# Antibody Fv variants against a bacterial toxin

Target, a bacterial toxin (residues unprefixed): MSRADFTVVLSELAALDLADILQYTLEQWGERQMNLYAAKLNRGVRQLAANPQLGKPREDWFPGCRCFPVEHHLALYAVVEHEVRIARFFHERVDVPRHLP

Starting Fv (heavy chain H:, light chain L:, each numbered sequentially): VH: DVQLQESGPSLVKPSQTLSLTCSVTGDSITNAVWSWIRKFPGNRLEYMGFVAFFDSTYYNPSLKSRISITRDTSKNQYYLDLNSVTTEDTATYYCANSNRGYWGQGTLVTVSA VL: DIVLTQSPATLSVTPGNSVSLSCRASQSINKILHWYQQKSHESPRLLIKYASTLMSGIPSRFSGSGSGTDFTLSINSVETEDFGMYFCQQLYSDPSTFGGGTKLEIK

Predicted structure:
């Protein structure tokens, strides 16, 4: 039995979160490590595209919110129609409510 | 040491497709966010959209699905296609890397019969 | 769309004096606001990201402050190379939007 993957949609802010993460990795550990980490993040996002229910519900953060750990970061997303709409990527140690409205 | 350069036609006729290329040197485009932004006469700026990791894209709803942004990581280039242009699309078009603040010098595209 | 209103539209200043430029958002954008400088015939330059984070290579006379709806770019002791256009960009809500700009010119 096959299952069509969901489309991953990034907000601009989520895309900037990812770019900041990878820029920091580049600056601290170099291009090879940045590319390895980018590949790991990509695999985690593809897991969500294949199975959007993997994330834990966090309705207390925003309506429809789910969170899913990807390496040392959390993807905050919602599932709408056939899309995984990623709102943010935060470091796993971030106190998420302090960075939401 | 990262440089972005826009290229493409400076004159496009109404109803045609405006196609621009951004060539990036000094860094790989693979793991970043690559945007198109335009400045209208009168200095109003409009964010058009991006292509990013995983070939994920975002397009400003104001462009009503006329827009496509794609990338070719083997050429280290990304592209803007804007369909069905009108004279209201006359603007200076910039490619940009938003999180590092690098912008190209811009290219003026005039849409005129 | 979130509207960013920049004021004043033009600011004339004698080099050596300090100035503040305002950017106001039509609704809260937390601190997700960037400041750019664009001189004539040059590419825009990112000065400040996330309201207050000074970019590497930008002189320390530039600073940013604010959260929510009211944001300020400050330039201590303006130098002749600082003249040009300044604009803000919000990245909190899609689509990202820009302010109308403030022209900083020599008095």
């Amino acid at each position: 039995m096959s299952r069509a993957d969901f489309t991953v949609v990034l907000s601009e802010l989520a895309a900037l979160d990812l770019a900041d993460i990878l820029q920091y990795t580049l600056e601290q550990w170099g291009e090879r490590q940045m590319n390895l980490y980018a590949a790991k993040l990509n695999r985690g996002v593809r897991q969500l595209a294949a199975n959007p229910q993997l994330g834990k519900p966090r309705e207390d953060w925003f309506p429809g919110c789910r969170c899913f750990p990807v390496e040392h970061h959390l993807a905050l997303y919602a599932v709408v129609e056939h899309e995984v709409r990623i709102a943010r990527f935060f470091h796993e140690r971030v106190d998420v409510p302090r960075h939401l409205p | 040491d990262v440089q972005l350069q826009e290229s493409g036609p400076s004159l496009v006729k109404p109803s045609q497709t405006l196609s621009l290329t951004c060539s990036v040197t000094g860094d790989s485009i693979t793991n970043a966010v690559w945007s198109w932004i335009r400045k209208f006469p009168g200095n109003r700026l409009e964010y058009m959209g991006f292509v990013a990791f995983f070939d994920s894209t975002y397009y400003n709803p104001s462009l009503k699905s006329r827009i496509s942004i794609t990338r070719d990581t083997s050429k280290n280039q990304y592209y803007l296609d804007l369909n069905s242009v009108t004279t209201e699309d006359t603007a200076t078009y910039y490619c940009a890397n938003s999180n590092r603040g690098y912008w190209g010098q811009g290219t003026l595209v005039t849409v005129s019969a | 769309d979130i509207v960013l209103t920049q004021s004043p539209a033009t600011l004339s200043v004698t080099p050596g004096n300090s100035v503040s430029l305002s950017c106001r958002a039509s609704q809260s954008i937390n601190k997700i606001l960037h400041w750019y400088q664009q001189k004539s015939h040059e590419s825009p330059r990112l000065l400040i990201k996330y309201a207050s984070t000074l970019m590497s290579g930008i002189p320390s006379r530039f600073s940013g402050s604010g959260s929510g709806t009211d944001f300020t770019l400050s330039i201590n002791s303006v130098e002749t190379e600082d003249f040009g256009m300044y604009f803000c960009q919000q990245l909190y809500s899609d689509p990202s939007t820009f302010g109308g700009g403030t022209k900083l010119e020599i008095k």

All structures, and every verdict on whether a mutation raised, lowered or preserved binding, were computed rather than measured.

## H:F54L and H:S56V

For binding to the target, H:F54L with H:S56V was predicted to be strongly detrimental. In CDR-H2, the ring of H:F54 had rested against L18, N42 and V45, and the smaller leucine no longer reached L18. Valine at H:56 lay against L10, as serine had. Poorer filling of the helical surface was a plausible cause, although neither mutation was tested alone.

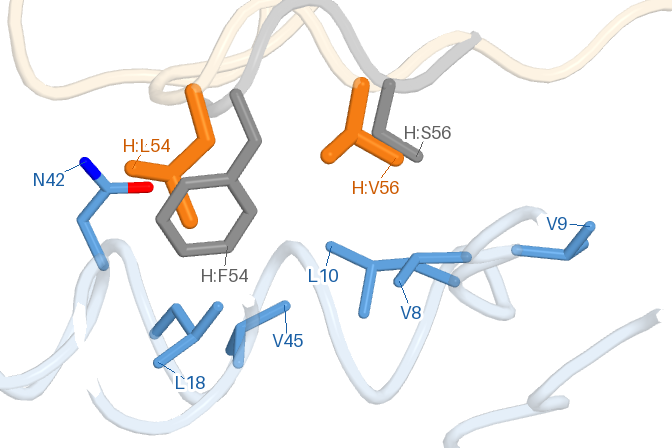
H:F54L and H:S56V near V8, L10, L18, N42 and V45, with old side chains gray, new ones orange and target residues blue. Each close-up shows one of several predicted models, with close polar atoms joined by dashes; the text counts only contacts that most of the models share.

## H:N31F and H:S98N

Predicted binding with H:N31F and H:S98N worsened. In CDR-H1, H:N31 had touched L22 and hydrogen-bonded to N35; phenylalanine, unable to form that bond, settled on A38 and A39. H:N98, in CDR-H3, made no lasting contact. E12 lost its hydrogen bond to the framework residue H:Y47, while gaining contact with L:D94 and a backbone hydrogen bond with L:S96.

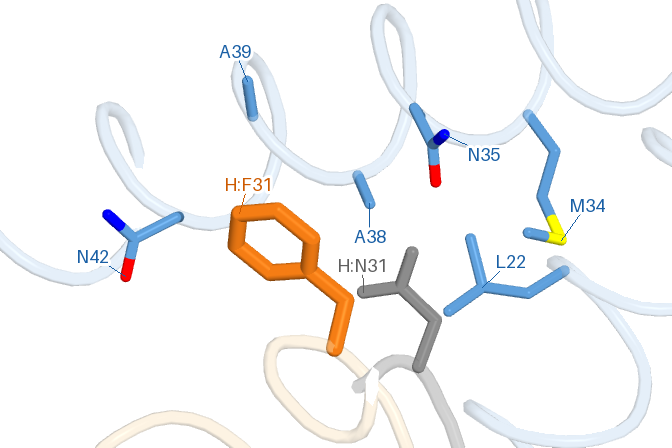
H:N31F with target residues L22, N35, A38 and A39.

## L:I32M

Engineered into the reference, still the starting Fv, the L:I32M mutation loosened modelled binding. Both side chains at this CDR-L1 position lay against L13, but the bond between H:Y47 and E12 disappeared. Flexible methionine may have supported the interface less well than branched isoleucine.

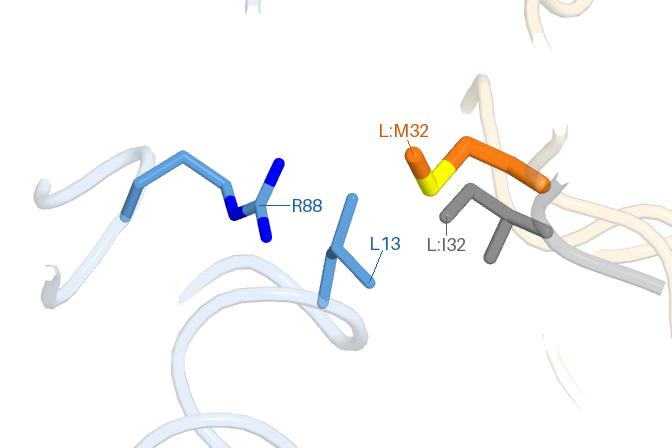
L:I32M with target residues L13 and R88.

## H:S98N and L:L91M

H:S98N and L:L91M in the binder left predicted binding about as it was. In CDR-L3, methionine kept leucine's contact with L16 but not with E12. H:S98 had only grazed those residues, so its replacement had little to lose. The reference was kept.

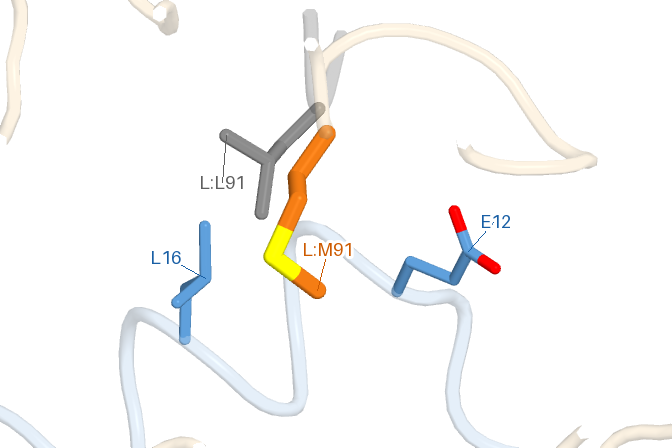
L:L91M with target residues E12 and L16.

## H:T30R, H:A52E, H:Y58N and L:Y92N

With H:T30R, H:A52E, H:Y58N and L:Y92N, computed affinity improved, and this candidate became the reference. Where H:T30 had been unengaged, the long, positive arginine formed a salt bridge with E31 and a hydrogen bond to N35, which H:N31 relinquished. H:E52 lay against L10 and A15, extending alanine's marginal contact. H:N58 touched V9 and hydrogen-bonded to the L10 backbone, an amide suiting this strand where tyrosine had only brushed it. L:N92 stayed peripheral.

Nearby, H:V33 gained L16, H:F53 exchanged L18 for M34 and A38, and H:F54 left V45. No single mutation could be credited.

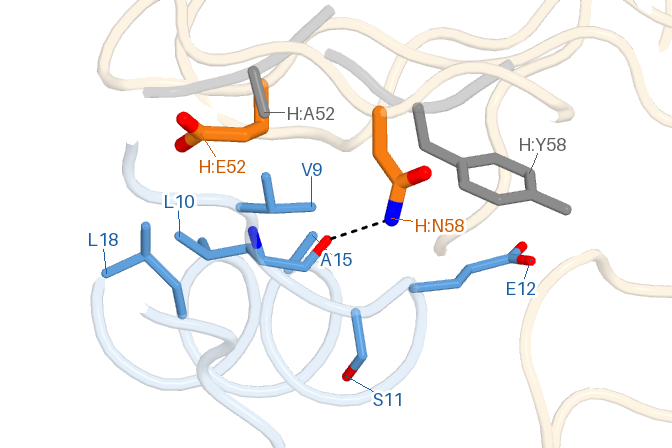
H:Y58N and H:A52E with target residues V9, L10 and A15.

## H:N31G, H:N58D, L:Y50F and L:L91I

The combination of H:N31G, H:N58D, L:Y50F and L:L91I was predicted to be highly detrimental. Glycine gave up the contact H:N31 now made with M34. Aspartate, lacking asparagine's hydrogen-bond donor, lost the bond to the L10 backbone and only skimmed the strand. L:F50, in CDR-L2, shed faint contacts with L13 and L16, while L:I91 still met E12. The heavy-chain losses offered the clearest, though unproven, explanation.

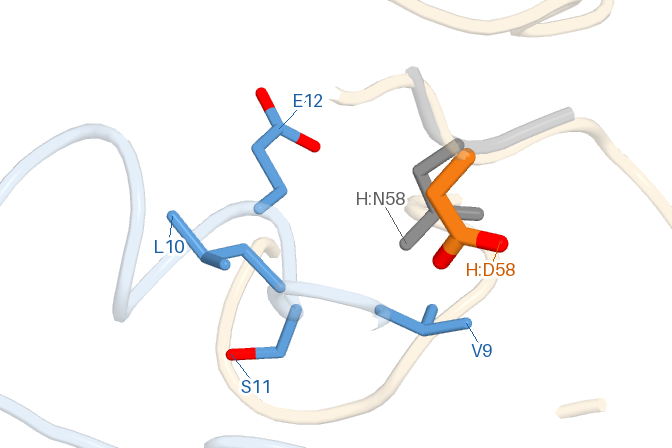
H:N58D with target residues V9, L10, S11 and E12.

## H:N31L, H:V33K, H:F50W and H:N99G

Modelled binding with H:N31L, H:V33K, H:F50W and H:N99G worsened sharply, and no reliable complex emerged. In the reference, H:N31 had touched M34, H:V33 had covered A15 and L16, H:F50 had spanned S11, E12 and A15, and H:N99 had met L16. A charged lysine and a larger ring may have fitted poorly around A15, but there were no dependable new contacts to confirm this.

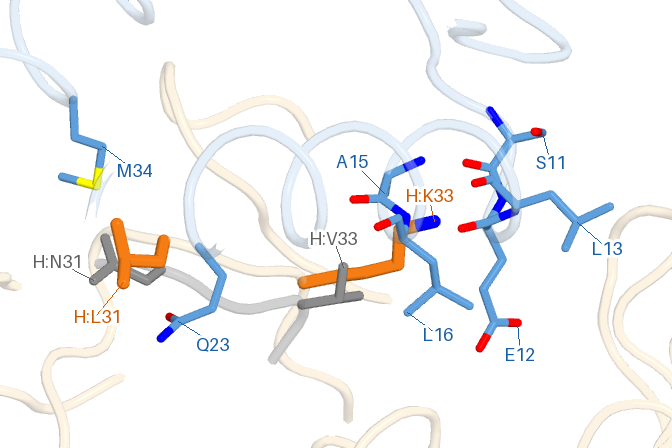
H:N31L and H:V33K, laid onto the earlier design's pose, near A15, L16, Q23 and M34.

## H:R30Y, H:V33W, H:F54Y and L:L91W

Introduced together, H:R30Y, H:V33W, H:F54Y and L:L91W greatly loosened predicted binding, and the Fv docked differently. H:Y30 lay on L10, far from arginine's partners E31 and N35. H:W33 left A15 and L16 for V8, V45, R46 and A49; H:Y54 kept L18 but otherwise moved to A19 and L22; L:W91 exchanged E12 for R46. The original arrangement may have had no room for so much aromatic bulk.

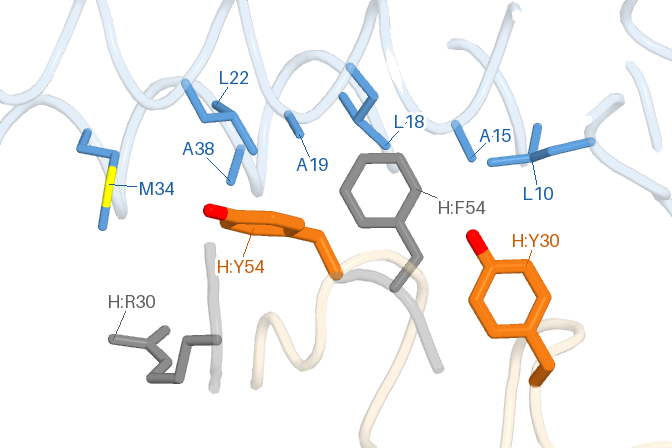
H:F54Y and H:R30Y with target residues L10, L18, A19 and L22.

## H:N31L

H:N31L alone strengthened predicted binding and gave the new reference. Asparagine had touched only M34, whereas leucine also reached L22, Q23 and L26. This largely nonpolar helical patch appeared to suit an aliphatic side chain, and H:R30 already supplied the hydrogen bond to N35. The result also suggested that H:N31L had not caused the earlier loss of a reliable complex.

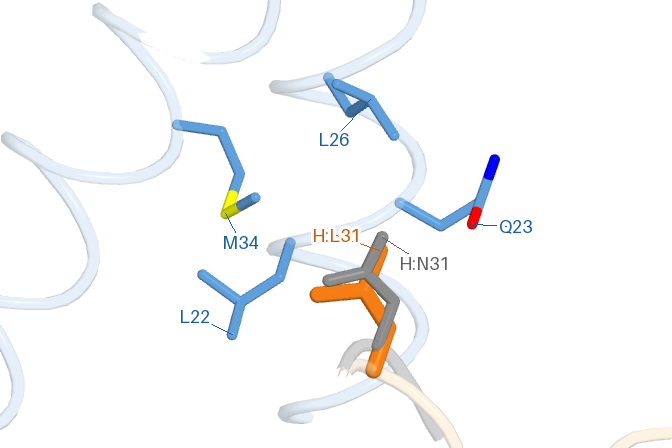
H:N31L with target residues L22, Q23, L26 and M34.

## H:R30Q, H:F54Y, H:S98W and L:N30L

With H:R30Q, H:F54Y, H:S98W and L:N30L, computed affinity fell far below the reference. Neutral glutamine kept neither of arginine's links to E31 and N35. H:Y54 retained phenylalanine's contacts and added a hydrogen bond to the A38 backbone, H:W98 reached L16 more firmly than serine, and L:L30 still touched P101.

Elsewhere, E12 traded its bond with H:Y47 for a backbone bond with L:S96, H:E52 lost A15, and H:N58 lost V9. The additions evidently did not compensate.

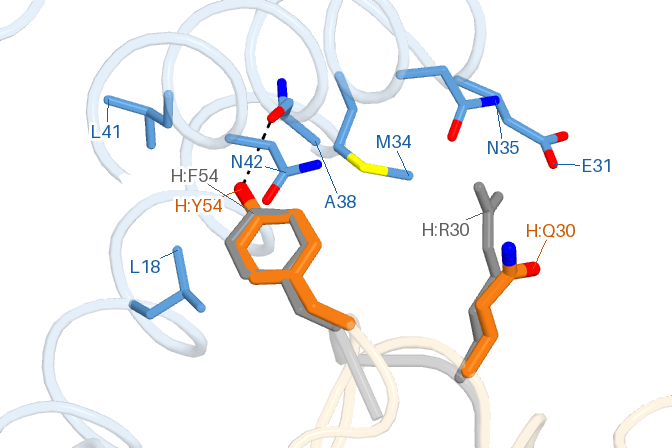
H:F54Y and H:R30Q with target residues L18, E31, N35, A38 and N42.

## L:L91N

For binding to the target, L:L91N was predicted to be roughly neutral, and it was not carried forward. Asparagine lay against E12 just as leucine had. Beside this charged residue, a hydrophobic side chain seemed unnecessary.

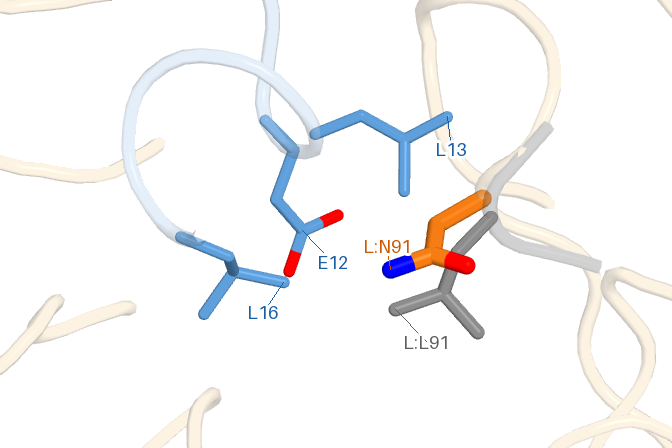
L:L91N with target residues E12, L13 and L16.

## H:R30Y, H:F50S, H:F54L and L:N92K

Predicted binding with H:R30Y, H:F50S, H:F54L and L:N92K deteriorated severely, leaving the docking uncertain. The mutations removed the arginine paired with E31, the ring over S11, E12 and A15, and the ring against L18, A38 and N42. L:N92 had been marginal. Losing several anchors at once probably mattered, but their shares could not be separated.

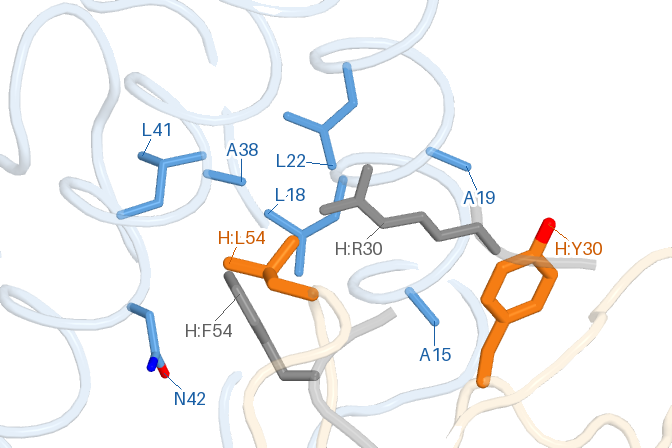
H:F54L and H:R30Y with target residues L18, A38, L41 and N42.

## H:L31F, H:N58R, H:S98N and L:S96G

Built into the reference, H:L31F, H:N58R, H:S98N and L:S96G loosened modelled binding considerably. Phenylalanine kept M34 but left L22, Q23 and L26 for N35 and A38. H:R30 lost both E31 and N35, perhaps displaced by the ring. H:R58 touched V9 without asparagine's bond to L10, H:N98 was disengaged, and H:V33 lost L16. New hydrogen bonds, a backbone one between L:G96 and E12 and another between L:Y50 and D20, did not offset this, nor did L:L91 reaching L16.

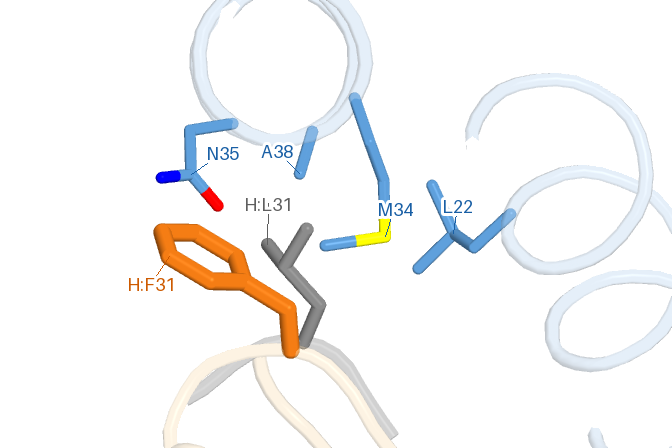
H:L31F, with the old binder laid onto the new pose, near L22, M34, N35 and A38.

## H:R30S, H:F50V, H:F53D and L:S96N

H:R30S, H:F50V, H:F53D and L:S96N in the binder markedly weakened predicted binding, and no trustworthy pose was found. Serine could not pair with E31 as arginine had, valine offered less surface to S11, E12 and A15, and aspartate put a charge where H:F53 had met nonpolar L22 and A38. L:S96 had only grazed E12. Any of the heavy-chain changes could have contributed.

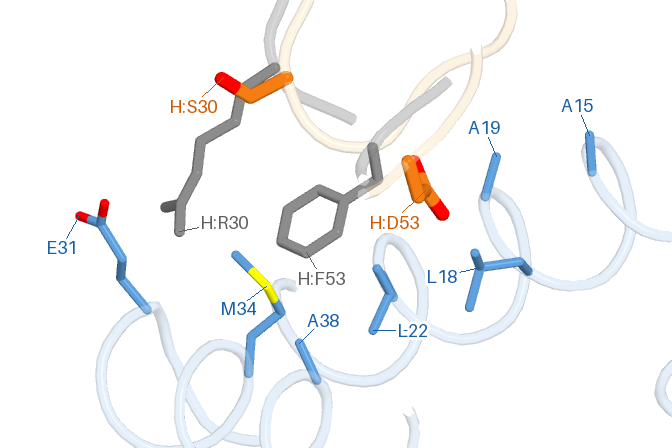
H:F53D and H:R30S, laid onto the earlier design's pose, near L22, E31 and A38.

## H:A32S, H:E52D, H:D55G and L:L91N

With H:A32S, H:E52D, H:D55G and L:L91N, computed affinity was essentially retained, and the reference stood. H:32 still skimmed A19, H:55 stayed off the target, and L:91 kept E12. The shorter H:D52 only just reached L10 and A15. H:R30 lost its salt bridge and H:L31 lost L22 and Q23, so the contacts did not explain why predicted binding held.

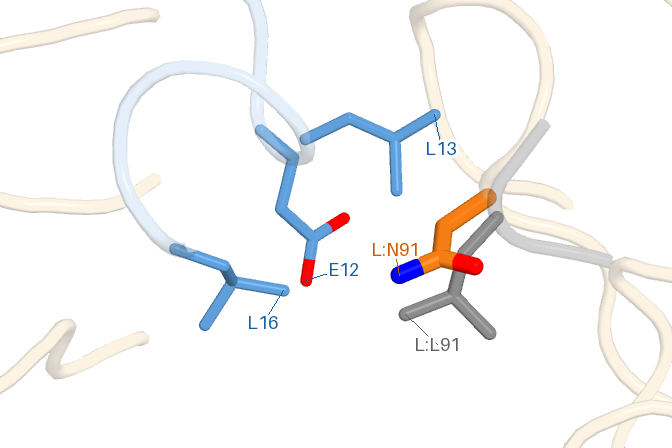
L:L91N with target residues E12, L13 and L16.

## H:F53V and H:S56L

H:F53V with H:S56L was predicted to be beneficial, and the pair entered the reference. Compact valine sat on A19 in place of the ring on L22 and A38. Leucine reached V8, where serine had merely brushed L10. Added nonpolar contact with the strand may have helped, as may a closer fit at the helix; the two were not tested separately.

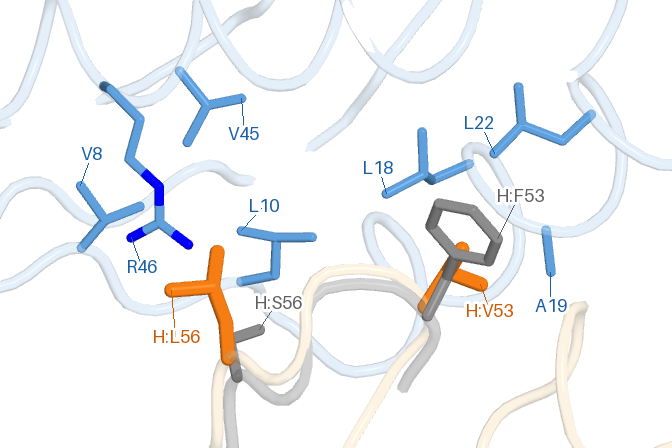
H:F53V and H:S56L with target residues V8, L10, A19 and L22.

## H:E52R

Modelled binding with H:E52R worsened drastically, with no dependable pose. Glutamate had lain against L10 and A15 without a salt bridge, and both alanine and aspartate had been accommodated here. Arginine's greater length or positive charge therefore seemed a likelier cause than loss of the acid.

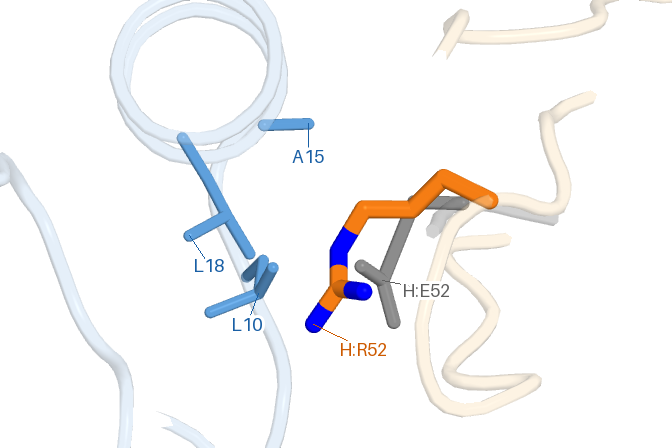
H:E52R with target residues L10, A15 and L18.

## The final design and the target's preferences

The best design carried H:T30R, H:N31L, H:A52E, H:F53V, H:S56L, H:Y58N and L:Y92N. It was predicted to bind far better than the starting Fv, through a confidently modelled interface.

Final sequence: VH: DVQLQESGPSLVKPSQTLSLTCSVTGDSIRLAVWSWIRKFPGNRLEYMGFVEVFDLTNYNPSLKSRISITRDTSKNQYYLDLNSVTTEDTATYYCANSNRGYWGQGTLVTVSA VL: DIVLTQSPATLSVTPGNSVSLSCRASQSINKILHWYQQKSHESPRLLIKYASTLMSGIPSRFSGSGSGTDFTLSINSVETEDFGMYFCQQLNSDPSTFGGGTKLEIK

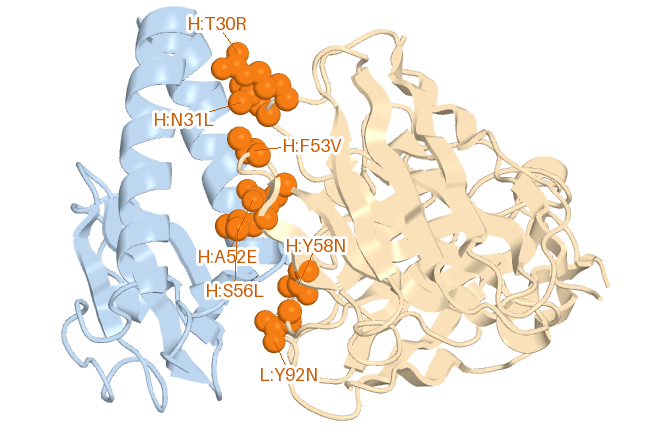
The whole final complex, with the target pale blue, the binder pale orange and side chains that differ from the start as orange spheres.

The predictions favored an interface carried mainly by the heavy chain. On the helices, this meant leucine at H:31 against L22, Q23, L26 and M34, valines at H:33 and H:53 over A15, L16 and A19, and phenylalanines at H:50, over S11 to A15, and H:54, against L18, A38, L41 and N42. Along the strand, it meant leucine at H:56 for V8 and an amide at H:58 for the L10 backbone. Arginine at H:30 complemented E31 and N35, H:Y47 hydrogen-bonded to E12, and H:E52 lay against L10 and A15. L:91 tolerated leucine, methionine or asparagine.

The clearest mutations to avoid were arginine at H:52 and methionine at L:32, each unfavorable by itself. Replacing H:R30, H:V33, H:F50, H:F54 or H:N58, or placing phenylalanine at H:31, was also disfavored, though only ever in combination with other changes.